# Substitutions in an antibody Fv against a DUF695 domain protein

The binder covers a surface formed by the C-terminal helix of a DUF695 domain-containing protein from Gammaproteobacteria, together with neighbouring strands and loops. The helix presents a mixture of aliphatic and polar side chains.

Target sequence: MAFSNRWITADGTFQNDPITIRYRDGVEDEKGSGQYPHCIQIVWEASDVDADTGYPNQAELIKIDAFNQKLMQAIESKPCGLLVMVLTSQGINQWILYATSNEEVTLALDSIPTDTGLYPIEVSSEEDADWLVFTQLRDAIKTQ

Starting Fv: VH: EVTLKESGPALVKPTQTLTLTCTFSGFSESITLVGVGWIRQPPGKALEWLANIIVLNFTVYNPSLKNRLTISKDTSKNQVVLTMTNMDPVDTATYYCARASQFTFDVWGQGTMVTVSS VL: DIQMTQSPSSLSASVGDRVTITCLASEDVDDKLAWYQQKPGKAPKLLIYAADNLESGVPSRFSGSGSGTDYTLTISSLQPEDFATYYCQQNNILPLTFGGGTKVEIK

This is the structural model for those sequences.
């Protein structure tokens, strides 16, 4: 079964710095299902940033986009989870996904091909059966 | 039953910085995922929204007061802290903290009256 | 900023009366409208969220209705404990804004 392919991009500020949030529209059935209670956050720390915006620079963003496509393929094809939000801010790109289990996402991440070395990512997780991370951030940026 | 309580000084002099603390009680989990807002009400007047803090320490401020306000969470103490700089007699009000869900406030503290006077 | 205009600013009513309070937004708030009750010396209490959803523990004599820019709080049969000031609040666009209040007094 395919998840929604509708994404909304919104710009805002966080602690006085620009932030760009892309969030997935049309995921209420998945939120209400109880199948995806684990919130997983993946943080990419960019080595190179744009001097004007502080965001990862264009070369870094190309690598980030390639990883994004591989991440979605790895978690959504079985599925073991779905990506719901991507945040770009000062020196980082962050993915928020909801998953059936932490172990299944770990296995899916380990399966992602590494063409030139390890990805500069850090992964954390927390139980969030009500999807509060997603809904609170979505509602905040929509209301800005 | 979840309750919130505001604490801080009742009297502040003009130009001073006000620090208010909102403490959660009866809450068995961390406030990490809990949204919290601050709202004030001058005597006999309407409510005015000040700021919210939500997940990932994401903050939003009333733009009319943005340069004067800072809101933060201390999850180890189940507390949210608001600071407001350069207090003026027009800032005399009852200050409330409240639990927020989608920017609607479903549980309120009792409020704390702050008077700004020489 | 979205301006919230409540009408009337005050009203007098008797126990058992049907009371209607209106809230007019300066622009569409997409049903993101809450109602609060406040008694003197007390904190506000949430009654209605998302225009027409009754908060848990609130008596069924309270109801919300409306859409777009025009919203209404109705008390179907006023009780002695309902004498208070009522505020609407929009949560569609920051800054969050409240109406000026409607004071409901005993006749």
């Amino acid at each position: 079964m395919a998840f929604s392919n509708r994404w909304i991009t919104a710009d805002g500020t966080f602690q006085n710095d620009p932030i760009t949030i892309r969030y997935r529209d049309g995921v209420e059935d998945e939120k209400g299902s109880g199948q995806y209670p684990h919130c997983i956050q993946i943080v990419w720390e960019a080595s190179d940033v744009d001097a004007d915006t502080g965001y990862p620079n264009q070369a870094e963003l190309i690598k980030i986009d390639a990883f994004n496509q591989k991440l979605m393929q790895a978690i959504e094809s079985k599925p073991c989870g779905l990506l719901v939000m991507v945040l770009t801010s000062q020196g980082i790109n962050q993915w928020i996904l909801y998953a059936t289990s932490n172990e299944e996402v770990t296995l899916a991440l380990d399966s992602i091909p590494t063409d030139t070395g390890l990805y500069p990512i850090e992964v954390s997780s927390e139980e969030d059966a009500d999807w509060l991370v997603f809904t609170q951030l979505r509602d905040a940026i929509k209301t800005q | 039953e979840v309750t919130l309580k505001e604490s801080g000084p009742a009297l502040v002099k003009p130009t001073q910085t006000l620090t208010l603390t909102c403490t959660f009680s009866g809450f068995s989990e961390s406030i990490t995922l809990v949204g919290v807002g601050w709202i004030r009400q001058p005597p006999g007047k309407a409510l005015e929204w000040l700021a919210n803090i939500i997940v990932l320490n994401f903050t939003v401020y009333n733009p009319s007061l943005k340069n004067r306000l800072t809101i933060s969470k201390d999850t180890s103490k189940n507390q949210v802290v608001l600071t407001m700089t350069n207090m003026d007699p027009v800032d005399t009000a009852t200050y409330y903290c409240a639990r927020a869900s989608q920017f609607t406030f479903d549980v309120w503290g009792q409020g704390t009256m702050v008077t700004v006077s020489s | 900023d979205i301006q919230m205009t409540q009408s009337p600013s005050s009203l007098s009513a008797s126990v058992g009366d049907r009371v209607t309070i209106t809230c007019l937004a300066s622009e569409d708030v997409d049903d993101k409208l809450a109602w609060y009750q406040q008694k003197p010396g007390k904190a506000p209490k949430l009654l209605i969220y998302a225009a027409d959803n009754l908060e848990s523990g609130v008596p069924s004599r309270f109801s919300g209705s409306g859409s777009g820019t025009d919203y209404t709080l109705t008390i179907s049969s006023l009780q002695p404990e309902d004498f208070a000031t009522y505020y609407c609040q929009q949560n569609n666009i920051l800054p969050l804004t409240f109406g000026g209040g409607t004071k409901v007094e005993i006749k």

All structures described here are computed models, and every binding outcome is a prediction drawn from them rather than a measurement. Numbering is sequential along each chain, and binder residues are marked VH or VL.

## Trial 1: VL Asn92

The substitution is tryptophan in place of VL Asn92, a CDR-L3 residue that grazes target Lys142 and Thr143. Predicted binding is greatly reduced. The variant cannot be placed reliably on the target, perhaps because the indole ring is too bulky beside the end of the helix.

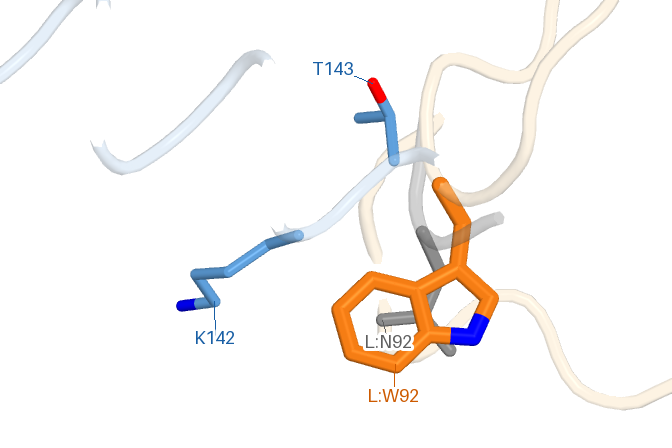
Tryptophan (orange) in place of VL Asn92 (gray), with target Lys142 and Thr143 (blue). Throughout, dashed lines are the polar contacts of just the one model drawn; the description keeps to bonds found in a majority of the models.

## Trial 2: VH Leu33

This trial puts histidine in place of VH Leu33 in CDR-H1, which rests against target Asp128 and Leu132 and hydrogen bonds through its backbone to target Gln136. A large predicted loss follows, with no dependable model of the complex. A flat, polar ring probably fits against target Leu132 less well than an aliphatic side chain.

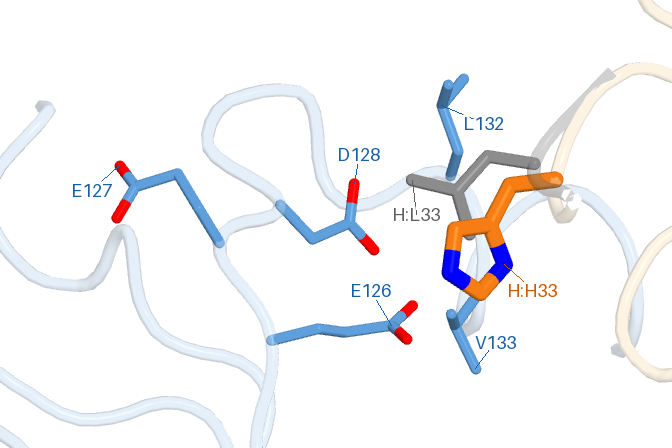
Histidine in place of VH Leu33, overlaid on the earlier pose near target Asp128 and Leu132.

## Trial 3: VH Thr32

Lysine is tested in place of VH Thr32, a CDR-H1 residue without a consistent partner on the target. Predicted binding is essentially unchanged, and threonine stays. The lysine forms a salt bridge with target Glu126, while VH Gln102 gains a hydrogen bond to target Asp139. The cost of desolvating and ordering these side chains may cancel the benefit.

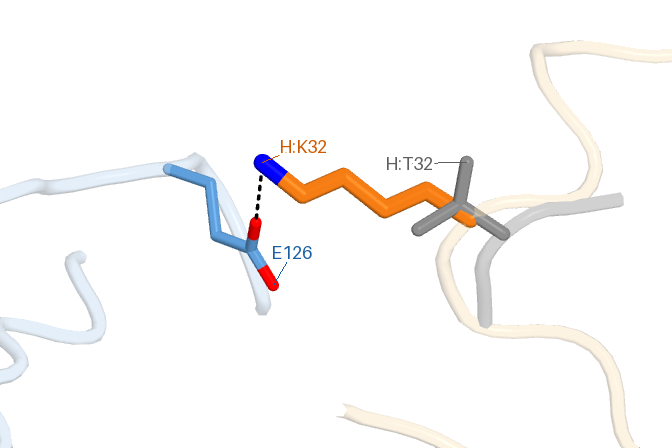
Lysine in place of VH Thr32, with target Glu126.

## Trial 4: VL Leu96

Glutamine goes in place of VL Leu96 in CDR-L3, which makes no persistent target contact. Predicted binding is sharply reduced, and the binding mode becomes uncertain. Target contacts do not explain this. The position commonly lies where VH meets VL, so leucine may support the binding loops from below.

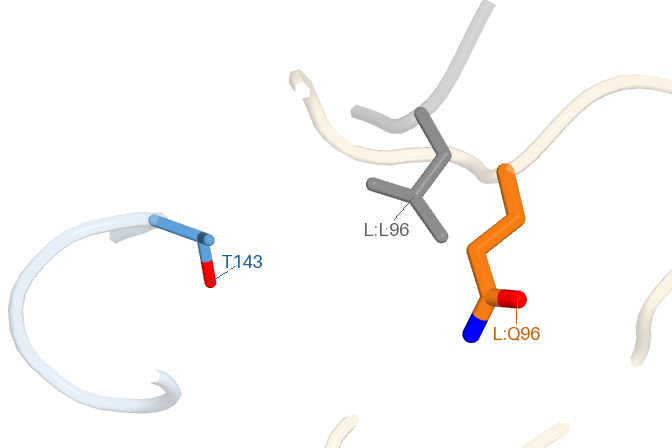
Glutamine in place of VL Leu96, with target Thr143.

## Trial 5: VH Gly35

The variant has lysine in place of VH Gly35, a CDR-H1 residue in marginal contact with target Gln136. The predicted loss is large, so the starting design remains the current lead. No reliable complex emerges, plausibly because a long, charged side chain cannot be accommodated so near target Gln136.

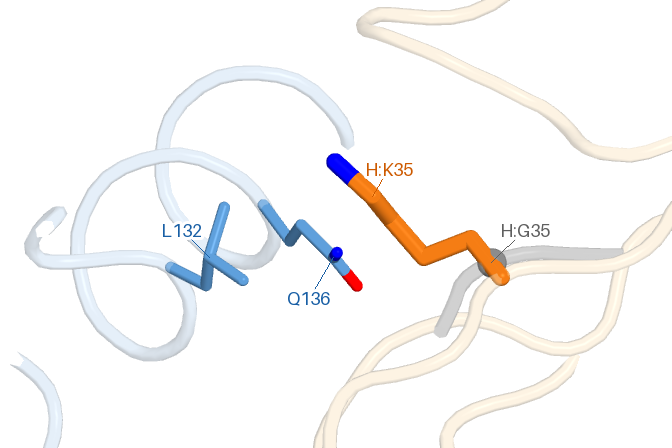
Lysine in place of VH Gly35, overlaid on the earlier pose near target Leu132 and Gln136.

## Trial 6: VH Gln102

This trial puts lysine in place of VH Gln102 in CDR-H3, which brushes target Asp139. Predicted binding is improved, and the variant becomes the current lead. Lysine also makes only slight contact with the aspartate. Charge attraction is conceivable, but no salt bridge appears and the contacts leave the gain unexplained.

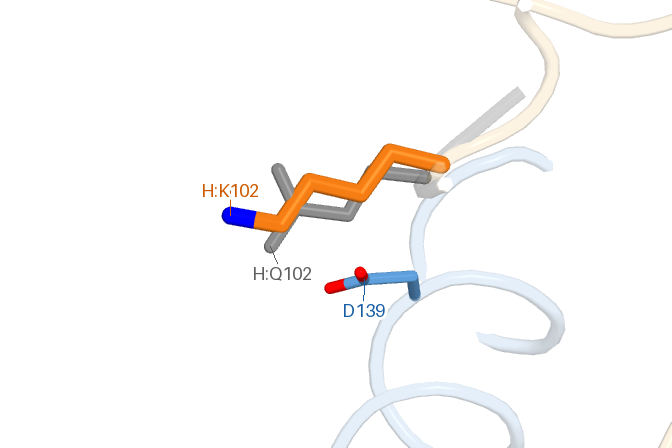
Lysine in place of VH Gln102, with target Asp139.

## Trial 7: VH Val60

Leucine is tested in place of VH Val60, a CDR-H2 residue that just reaches target Gln144. The result is a large predicted gain, and VH Leu60 joins VH Lys102 in the current lead.

The leucine lightly touches target Ala140 and Gln144. Elsewhere, VH Leu33 picks up target Glu126, VH Phe103 exchanges target Thr143 for Asp139, and VH Ile54 loses its packing against target Leu137. The longer side chain may adjust how the Fv sits on the helix, since its own contacts seem too slight to account for the gain.

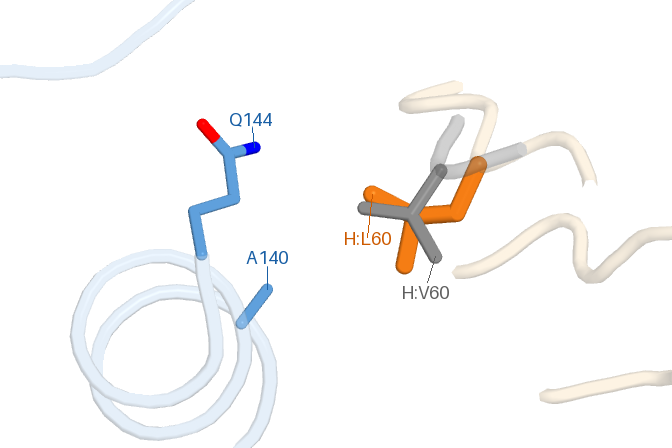
Leucine in place of VH Val60, with target Ala140 and Gln144.

## Trial 8: VH Thr59

Leucine goes in place of VH Thr59 in CDR-H2, which skims target Phe14 and Gln15. Predicted binding is reduced. The leucine does pack against target Gln15, but that polar partner probably offers little in return for losing a β-branched residue that may steady the local backbone.

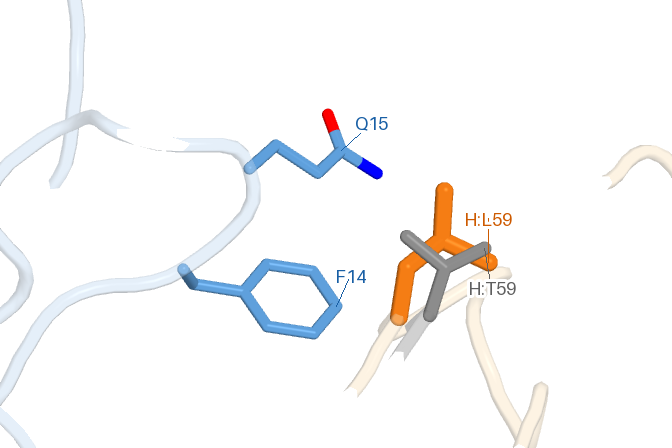
Leucine in place of VH Thr59, with target Phe14 and Gln15.

## Trial 9: VL Leu94

The substitution is aspartate in place of VL Leu94, the CDR-L3 residue lying against target Thr143. Predicted binding is greatly reduced, and modelling yields no trustworthy arrangement. A carboxylate would likely give up nonpolar packing and be costly to bury. It might also disturb the main-chain hydrogen bond that joins these two residues in the starting design.

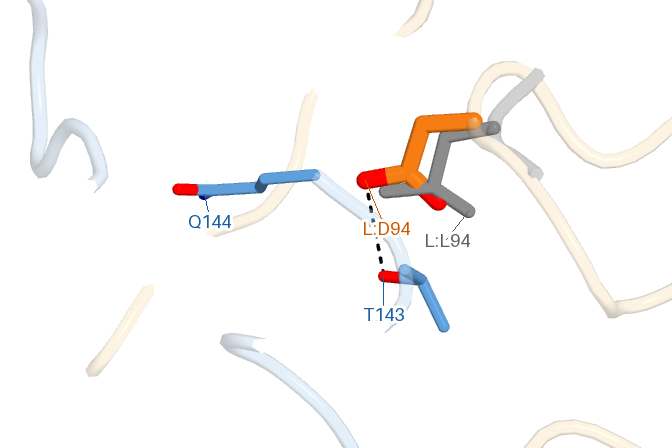
Aspartate in place of VL Leu94, with target Thr143 and Gln144.

## Trial 10: VH Phe58

The variant has isoleucine in place of VH Phe58 in CDR-H2, whose ring sits against target Phe14, Ile19, Leu87 and Leu137. This brings a predicted loss. Isoleucine retains only target Phe14, although VH Phe103 regains target Thr143. The smaller side chain apparently cannot span the hydrophobic patch between strands and helix.

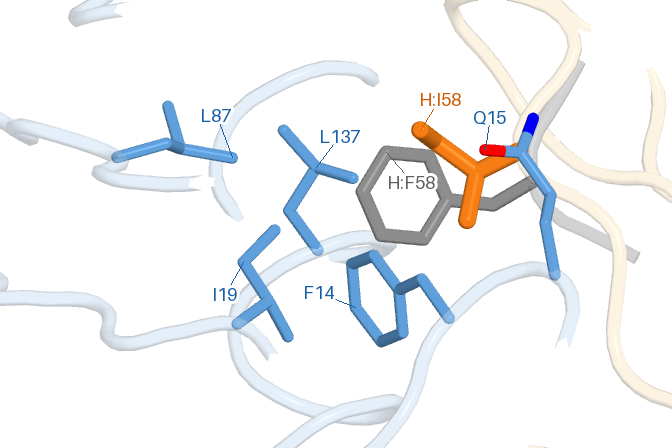
Isoleucine in place of VH Phe58, with target Phe14, Ile19, Leu87 and Leu137.

## Trial 11: VH Gly35

Alanine is tested in place of VH Gly35, which still only grazes target Gln136. Predicted binding is improved, and the current lead now carries VH Ala35, Leu60 and Lys102. Contact with the glutamine remains slight and does not explain the gain. A methyl group may fill a small space or stiffen the backbone where lysine is too large.

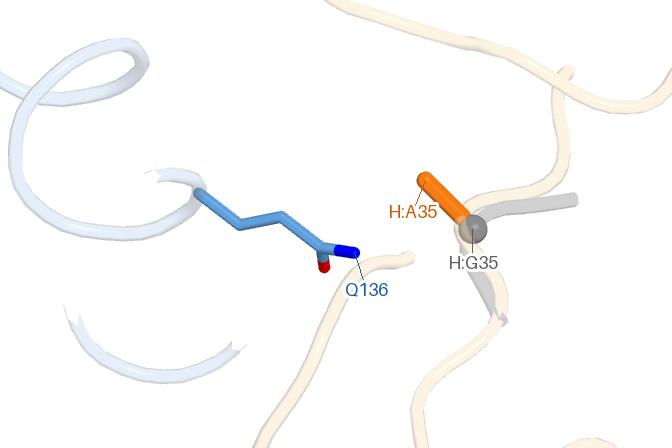
Alanine in place of VH Gly35, with target Gln136.

## Trial 12: VH Lys102

This trial puts asparagine in place of VH Lys102, which lightly touches target Asp139. Predicted binding is about the same, so lysine is retained. Asparagine packs against the aspartate, and VH Phe103 again meets target Thr143. Because a neutral residue serves about as well, a positive charge appears unnecessary here.

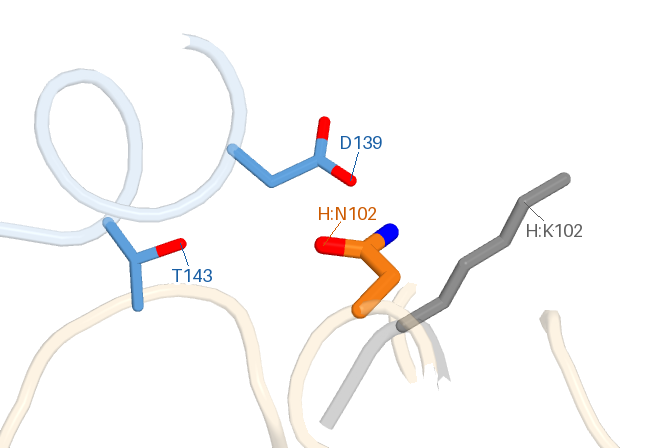
Asparagine in place of VH Lys102, with target Asp139 and Thr143.

## Trial 13: VH Asn57

Phenylalanine goes in place of VH Asn57, a CDR-H2 residue at the fringe of target Phe14. There is a large predicted loss, and the Fv has no well-defined position on the target. Asparagine often adopts turn conformations unfavorable to other residues, so it may shape the loop that presents VH Leu56 and Phe58.

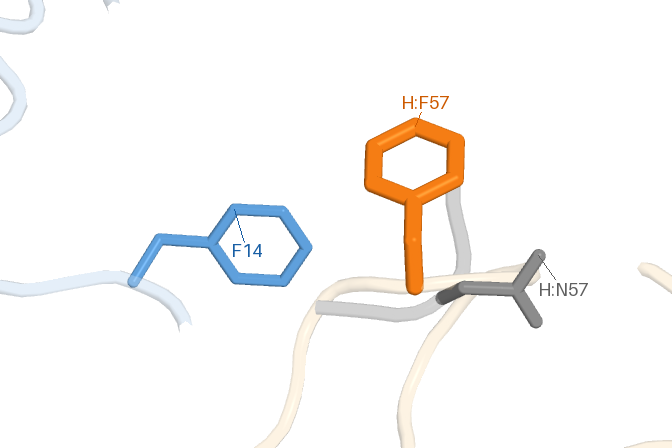
Phenylalanine in place of VH Asn57, overlaid on the earlier pose near target Phe14.

## Trial 14: VL Asn92

The substitution is isoleucine in place of VL Asn92, which in the current lead brushes target Thr143. Predicted binding is effectively unchanged, and asparagine stays. Isoleucine makes the same slight contact, suggesting that the loss with tryptophan reflects bulk more than removal of the amide.

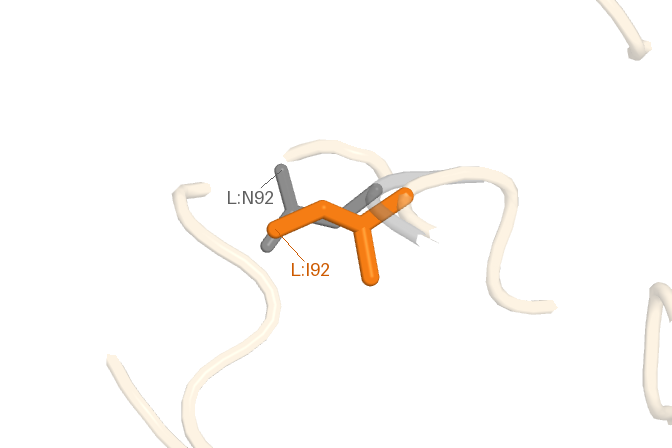
Isoleucine in place of VL Asn92.

## Trial 15: VH Val55

The variant has methionine in place of VH Val55 in CDR-H2, which nestles against target Val133, Gln136 and Leu137 and makes a backbone hydrogen bond to that glutamine. Predicted binding is sharply reduced, with no credible bound model. The longer side chain probably overfills a close-fitting site and pushes the loop off the helix.

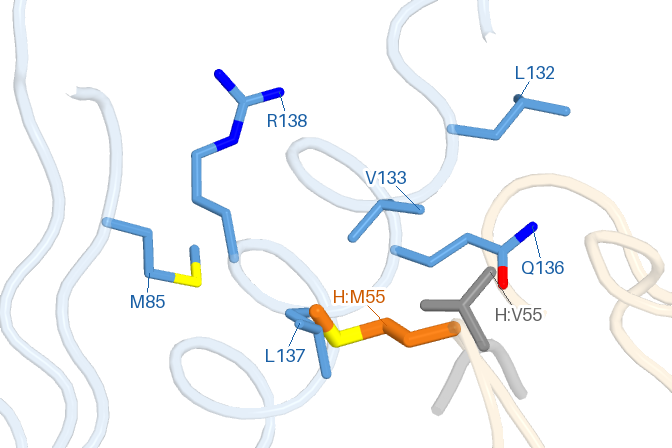
Methionine in place of VH Val55, overlaid on the earlier pose near target Val133, Gln136 and Leu137.

## The resulting design and the target's preferences

The best design is that of trial 11, with alanine in place of VH Gly35, leucine in place of VH Val60 and lysine in place of VH Gln102. Its predicted binding is greatly improved over the start, and its interface is modelled with confidence.

Final Fv: VH: EVTLKESGPALVKPTQTLTLTCTFSGFSESITLVAVGWIRQPPGKALEWLANIIVLNFTLYNPSLKNRLTISKDTSKNQVVLTMTNMDPVDTATYYCARASKFTFDVWGQGTMVTVSS VL: DIQMTQSPSSLSASVGDRVTITCLASEDVDDKLAWYQQKPGKAPKLLIYAADNLESGVPSRFSGSGSGTDYTLTISSLQPEDFATYYCQQNNILPLTFGGGTKVEIK

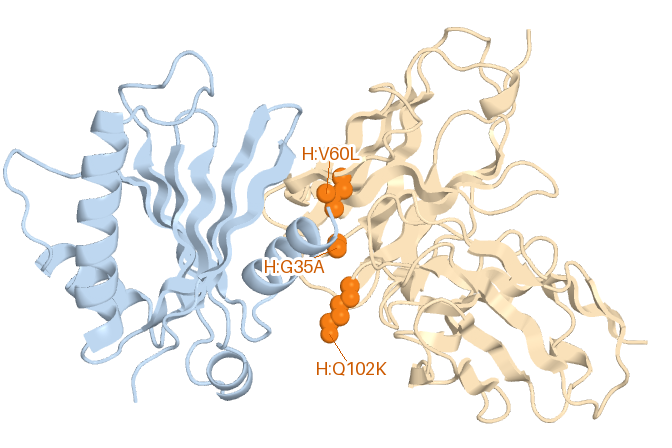
The final complex, with the target pale blue, the binder pale orange and the side chains of VH Ala35, Leu60 and Lys102 as orange spheres.

The predictions favor a close, largely hydrophobic fit along the target helix, secured by backbone hydrogen bonds. VH Ile54, Val55 and Leu56 together cover target Val133, Gln136 and Leu137, while the backbones of VH Leu33 and Val55 bond to target Gln136. VH Phe58 links target Phe14 and Ile19 to the helix, VH Phe103 lies on target Asp139 and Ala140, and VL Leu94 pairs its backbone with target Thr143.

Among the side chains tested, the preferred ones are compact valine at VH 55, an aromatic ring at VH 58, and leucine at VH 33, VL 94 and VL 96. The predicted gains arise at positions that initially touch the target only lightly, favoring alanine at VH 35, leucine at VH 60, and lysine or asparagine at VH 102. VH Asn57 and Thr59 are best kept.

The models argue against large side chains at VH 35, VH 55, VH 57 and VL 92, and against polar replacements for the leucines at VH 33, VL 94 and VL 96. An added contact, even a salt bridge, does not by itself bring a predicted gain.